# Designing a minibinder against an arginine-rich face of DUF7669

Arginine poses two problems for a binder: its charged tip needs polar partners, while its flat guanidinium group and aliphatic stem offer surfaces to cover. This site on the DUF7669 domain-containing protein from Deinococcus presents several arginines, alongside threonines and a loop with exposed backbone.

Target sequence: MTCREEILVVARILSRQHADNTFSIQDIVAAMRARGTTHLDTTIRRHVSTQMCVNAAGPEAGKYKDLERVSRGRFRLL

The starting minibinder, 83 residues long: LEYILKIYERMLSPRVARQLRRIVRDYQNGRISAERFLNDLFDLAEDNYDEDNPRNAHILYAFIEILFDYLGMSDSSDDDDDQ

Folding the sequences together gives this model.
Amino acid sequence: MTCREEILVVARILSRQHADNTFSIQDIVAAMRARGTTHLDTTIRRHVSTQMCVNAAGPEAGKYKDLERVSRGRFRLL
Amino acid sequence: LEYILKIYERMLSPRVARQLRRIVRDYQNGRISAERFLNDLFDLAEDNYDEDNPRNAHILYAFIEILFDYLGMSDSSDDDDDQ
């Protein structure tokens, strides 16, 4: 399972656990570690903060249209 | 690393450039690990994300992308659909 696929699995679970359907990178990392991920924390953070995030900054921003940054350090599924 | 830093810091505001150089210096001097280095850079980019002026964050994220290759930490980038 790719890093992106693992992130999406846990993001769906986390979204149901919060009333505003948001989560942090720390929530994602903790949930992935609990599921036995082999991906580094910094690799996970890179995916969530850039490639997977439509309103991110940087050259990789929004490569995959999976997430939206809602506030500092908080994201939601699109 | 110093060469890459010199290119990118010139595109940043003076305040942000000083913060970036401090983090890079800590890594070069062995005071922080590669993982801590990347996390400090992500924190700097997040602290400087400004919807009205996103240039600093854009440059910092570009720098971080290059560092994943430079530090040999790009293994999960194989998620790219464009291969």
């Amino acid at each position: 399972m790719t890093c992106r696929e693992e992130i999406l699995v846990v993001a769906r679970i986390l979204s149901r656990q919060h009333a505003d359907n948001t989560f942090s990178i720390q929530d994602i990392v903790a949930a992935m570690r609990a599921r036995g991920t082999t991906h580094l924390d910094t690799t996970i953070r890179r995916h969530v903060s850039t490639q997977m995030c439509v309103n991110a900054a940087g050259p990789e921003a929004g490569k995959y249209k999976d997430l939206e940054r809602v506030s500092r350090g908080r994201f939601r599924l699109l | 690393l110093e060469y890459i830093l010199k290119i990118y810091e010139r595109m940043l505001s003076p305040r942000v450039a000083r913060q970036l150089r401090r983090i890079v210096r800590d890594y070069q001097n062995g005071r922080i690990s590669a993982e801590r280095f990347l996390n400090d850079l992500f924190d700097l980019a997040e602290d400087n994300y400004d919807e009205d002026n996103p240039r600093n964050a854009h440059i910092l994220y570009a720098f971080i992308e290059i560092l994943f290759d430079y530090l040999g930490m790009s293994d999960s980038s194989d998620d790219d659909d464009d291969q």

All structures and binding effects here are model predictions, so experiments might show something different. Each trial mutates the best design so far, called the reference, and is compared with it. Mutations always refer to the binder.

## Helix 3 and the patch around target T42

Trial 1 makes N39W in helix 3, and predicted affinity rises. The asparagine hydrogen bonds to target R45 through both side chain and backbone. Tryptophan keeps the backbone bond and lies against target D41, T42 and R45, while binder E46 comes into contact with target R72. Covering this patch with a broad ring is probably worth more than one exposed hydrogen bond. W39 is carried forward.

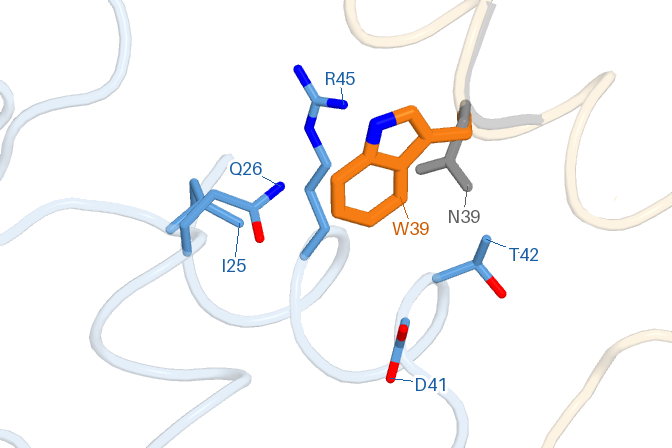
N39W beside target I25, D41, T42 and R45, with the old side chain in gray, the new one in orange and target residues in blue. The close-ups each come from a single predicted structure, whose polar contacts are dashed; the text counts only contacts that most of the models share.

Trial 2 combines E35Q in helix 3 with S77A and D80A in helix 5, and it ranks better. Binder E35 only grazes target L40 and T42, whereas glutamine rests on T42 and hydrogen bonds to it. Binder W39 also reaches target I25. Positions 77 and 80 have no lasting target contact in either design, so Q35 is the likeliest contributor, though it is not tested alone. All three mutations enter the reference.

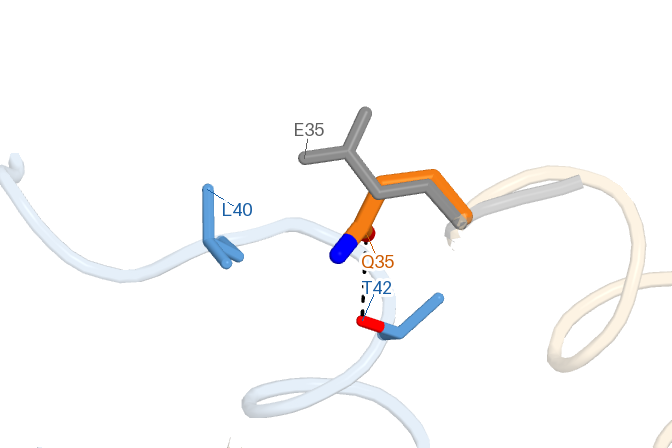
E35Q with target L40 and T42.

Trial 3, Q35I, gives a predicted loss. Isoleucine cannot form the side-chain hydrogen bond to target T42 and hardly reaches that residue. Binder W39 also loses its contact with target I25 and its backbone bond to R45. This edge of the site appears to suit a flexible amide better than a branched hydrocarbon, and Q35 stays.

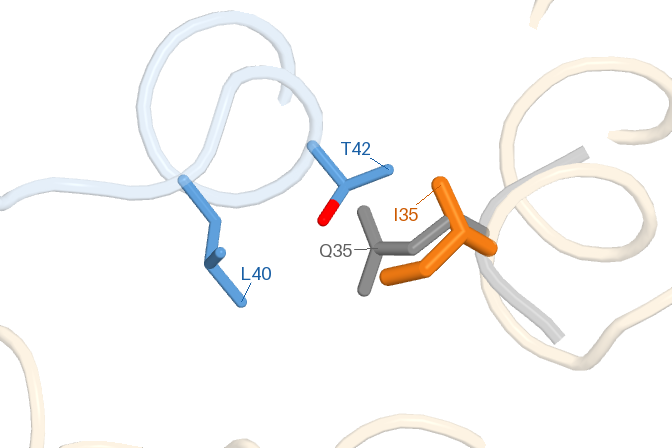
Q35I with target L40 and T42.

## The arginines and the target's N55–E60 loop

Trial 4 introduces W39N, E65D and D82S, and it ranks far worse. Asparagine trades the tryptophan's broad packing for a hydrogen bond to target R45. In helix 4, D65 preserves the salt bridge to target R46, while in helix 5, S82 gives up one to target K63. The binder also shifts on the target. Trial 1 makes the missing tryptophan a reasonable suspect, but the other mutations may share the cost.

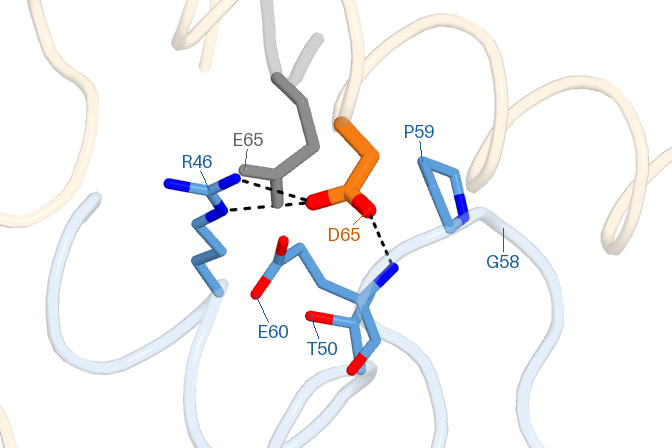
E65D among target R46, P59 and E60.

With L38I, Y49L and F68I in trial 5, predicted affinity is essentially unchanged. Binder I38 still touches target T42, and I68 keeps target R46 but loses T42. Binder Y49, in the loop after helix 3, hydrogen bonds to the backbone of target N55 and covers A56, A57 and R69; leucine retains only R69. A new salt bridge from binder D50 to target R69 may offset these losses. The reference stands.

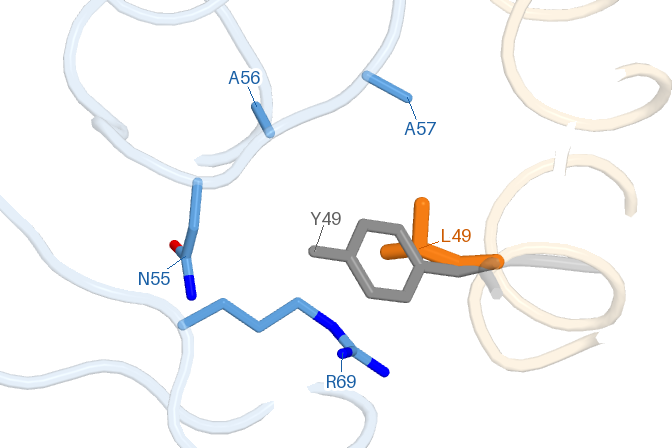
Y49L with target N55, A56, A57 and R69.

Trial 6 tests D47Q in helix 3 and ranks about level with the reference. The salt bridge to target R72 gives way to a backbone hydrogen bond with the same residue, and binder E46 gains a bond to the backbone of target G73. This charge seems dispensable when other polar contacts replace it. D47 is retained.

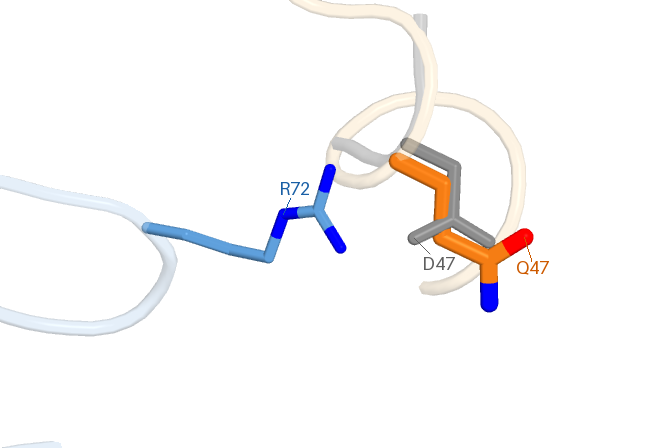
D47Q next to target R72.

H58D, in trial 7, is expected to leave affinity much the same. This helix 4 histidine hydrogen bonds to the backbone of target G58 and leans on G58 and P59. Aspartate keeps only the hydrogen bond, suggesting that the ring's packing adds little. The mutation is not adopted.

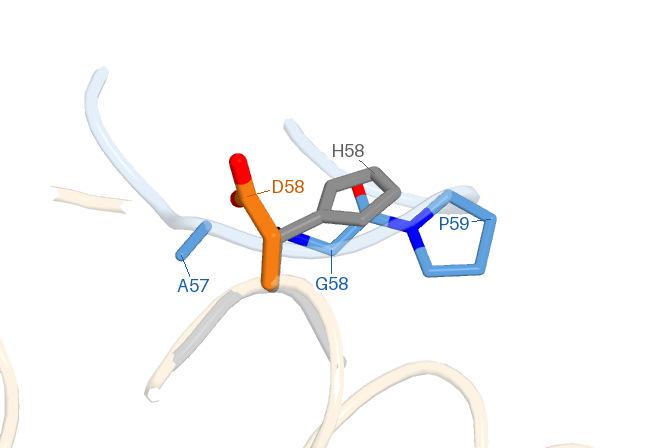
H58D with target A57, G58 and P59.

Trial 8 brings together F42D, Y49Q and F68Q, for a large predicted loss. In the reference, binder F42 lies against target R45 and R46, and binder F68 against T42 and R46. D42 loses the R46 contact, and Q68 loses T42 despite adding a hydrogen bond to R46. Q49 drops the bond to target N55, and the salt bridge from binder E65 to target R46 disappears. Polar groups seem a poor exchange for these rings, even beside arginines, although the individual costs cannot be separated.

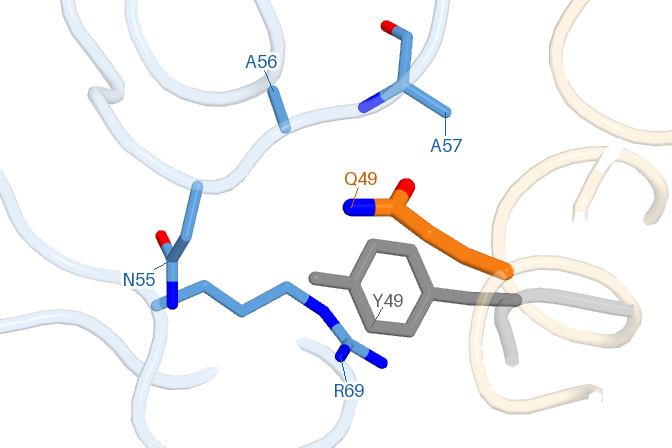
Y49Q with target N55, A56, A57 and R69.

Predicted affinity falls sharply in trial 9, with D47G, Y49K and D81E. Glycine removes the salt bridge to target R72. Lysine loses the tyrosine's contacts with target N55, A56 and A57 and puts a positive charge near target R69, where repulsion is plausible. Binder E81 only brushes the target, so the first two mutations are the likelier causes.

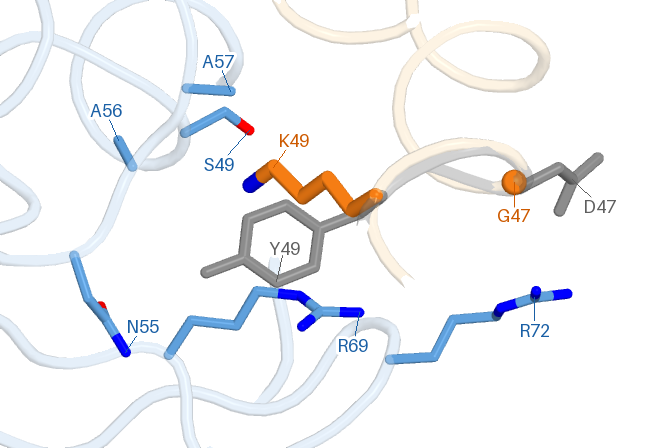
Y49K and D47G with target N55, A56, A57, R69 and R72.

## The acidic stretch of helix 3 and its neighbors

Trial 10 makes E46S, D47E and A62M, which together are expected to reduce affinity greatly. Serine loses the salt bridge to target R45, and E47, despite keeping its charge, no longer pairs with target R72. Methionine touches target P59 just as alanine does. Losing both salt bridges may explain the result, and E47 suggests that an acid's reach matters as well as its charge.

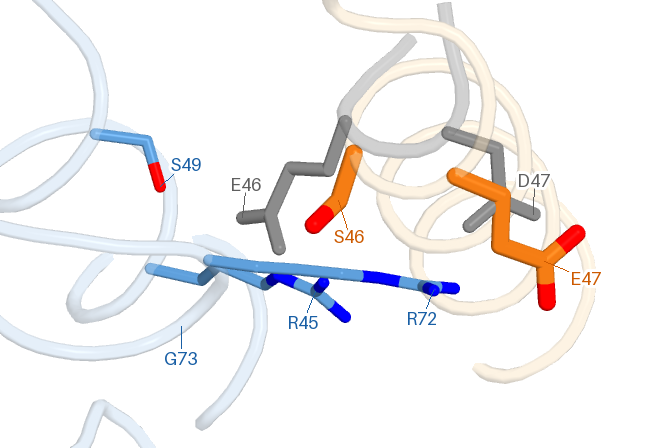
E46S and D47E with target R45, S49, R72 and G73.

Trial 11, carrying Y49F, M73P and D78E, ranks worse. Phenylalanine preserves the packing against target A56, A57 and R69 but lacks the hydroxyl to bond with the N55 backbone. Proline removes a faint loop contact with target T43, and E78 loses a hydrogen bond to target H39. Either missing bond could matter, as could a stiffer binder loop.

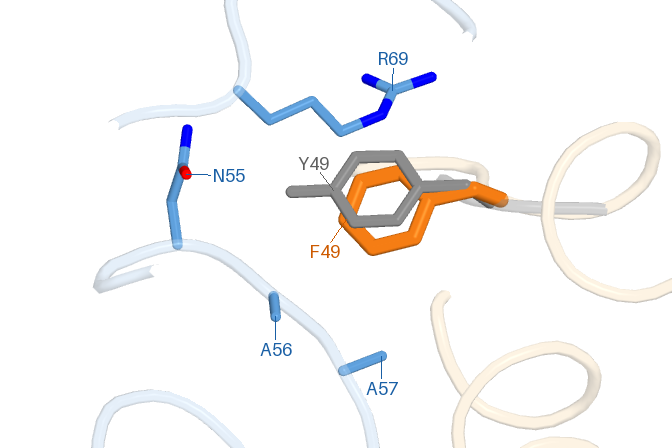
Y49F with target N55, A56, A57 and R69.

In trial 12, D43S, Y61F and Q83R produce a steep predicted loss. Binder D43 forms salt bridges with both target R45 and R72, while serine manages only a hydrogen bond to R45. F61 keeps the tyrosine's contacts with target T50 and A57, and position 83 has no stable contact before or after. The contacts point toward D43S, though adding a positive charge against this basic site could also hurt.

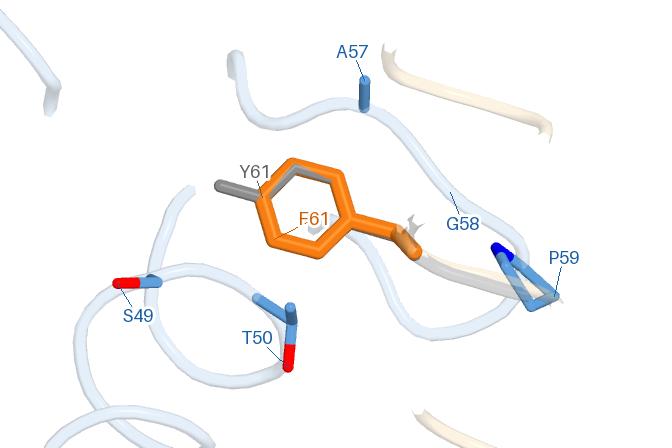
Y61F with target S49, T50 and A57.

Trial 13 applies E46D, H58N and D81A to the reference, still the design from trial 2, and yields a predicted gain. The shorter D46 keeps its salt bridge to target R45 and its contact with R72. N58 keeps the bond to target G58 without the ring's packing, and position 81 remains peripheral. Binder Y61 gains contact with target S49, while binder W39 loses its backbone bond to target R45. These small exchanges do not clearly explain the gain. All three mutations are carried forward.

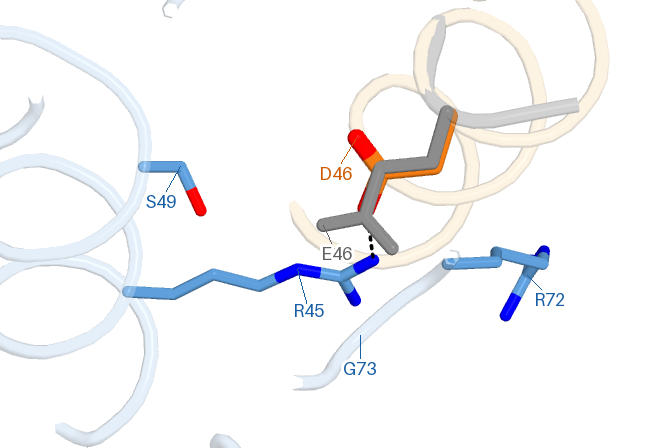
E46D with target R45, S49, R72 and G73.

## The binder's Y49 loop and helix 4

Trial 14 tests Y49Q alone, and predicted affinity falls. Glutamine touches target A57 and R69 and hydrogen bonds to R69, but loses A56 and the bond to the N55 backbone. Tyrosine probably fits better because its rigid ring covers the surface while positioning a hydroxyl. Since the design with leucine holds level in trial 5, that advantage may depend on the surrounding residues.

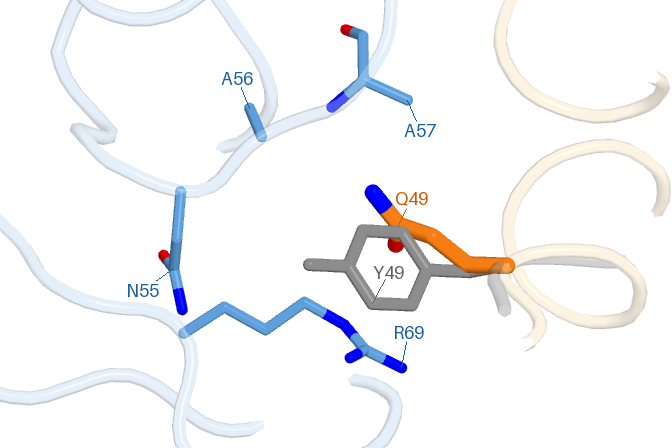
Y49Q beside target N55, A56, A57 and R69.

Trial 15 combines W39N, Y49L and E65D and ranks much worse. Position 39 again exchanges its packing for a hydrogen bond to target R45, and L49 retains only target R69. D65 still pairs with target R46 and remains near the like charge of target E60. Binder D43 and D46 both lose hold of target R72. The result echoes trial 4, but both trials contain W39N and E65D, so they cannot separate the two.

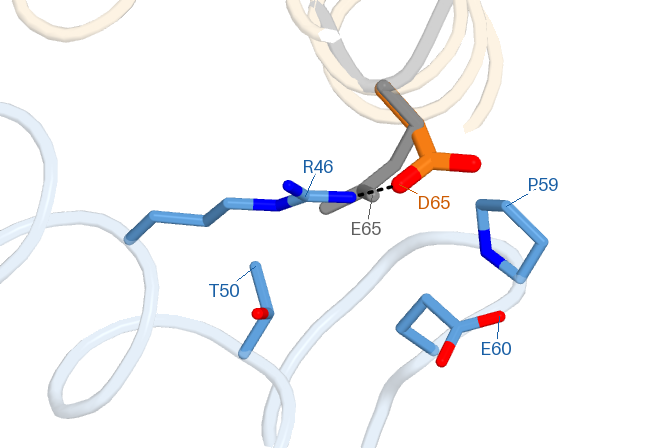
E65D with target R46, T50, P59 and E60.

Trial 16, with L38E, N58V and F68H, is expected to reduce affinity substantially. E38 still touches target T42 but places a charge where leucine offers hydrocarbon. Valine touches target A57 and cannot supply the side-chain bond to G58. H68 keeps target R46 but loses T42, and the salt bridge from binder E65 to target R46 breaks. As in trial 8, that bridge vanishes in a design with a polar residue at 68, hinting that a nonpolar neighbor helps hold the arginine in place.

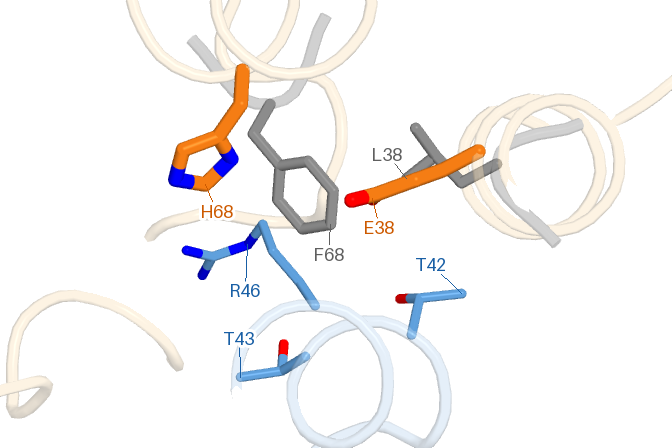
F68H and L38E with target T42, T43 and R46.

## What this target wants from a binder

The best design overall comes from trial 13 and ranks far better than the start. It carries E35Q, N39W, E46D, H58N, S77A, D80A and D81A.

Final sequence: LEYILKIYERMLSPRVARQLRRIVRDYQNGRISAQRFLWDLFDLADDNYDEDNPRNANILYAFIEILFDYLGMSDSADDAADQ

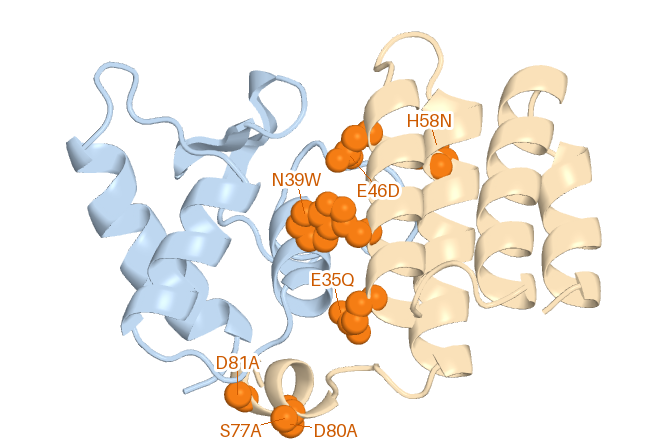
The final complex, with the target in pale blue, the binder in pale orange and side chains that differ from the start as orange spheres.

The predictions favor an interface carried by helices 3 and 4 and the loop between them. Binder L38, W39, F42 and F68 provide nonpolar cover for target T42, R45 and R46, with tryptophan at 39 the only gain shown by a single mutation. Acids border this patch: binder D43, D46 and D47 engage target R45 and R72, and binder E65 pairs with target R46. Among these, position 47 tolerates glutamine.

At the edges, the models prefer side chains that can hydrogen bond: glutamine at 35 for target T42, tyrosine at 49 for the backbone of target N55, and a compact polar residue at 58 for the backbone of target G58. Binder Y61 and A62 add packing along the same target loop, while helix 5 makes little steady contact.

The changes to avoid, on these predictions, are replacing the central aromatic rings with polar groups, stripping the acids at 43 and 46, and placing a positive charge beside target R69. Most of those warnings come from combined mutations, so they are firmer as patterns than as verdicts on any one residue.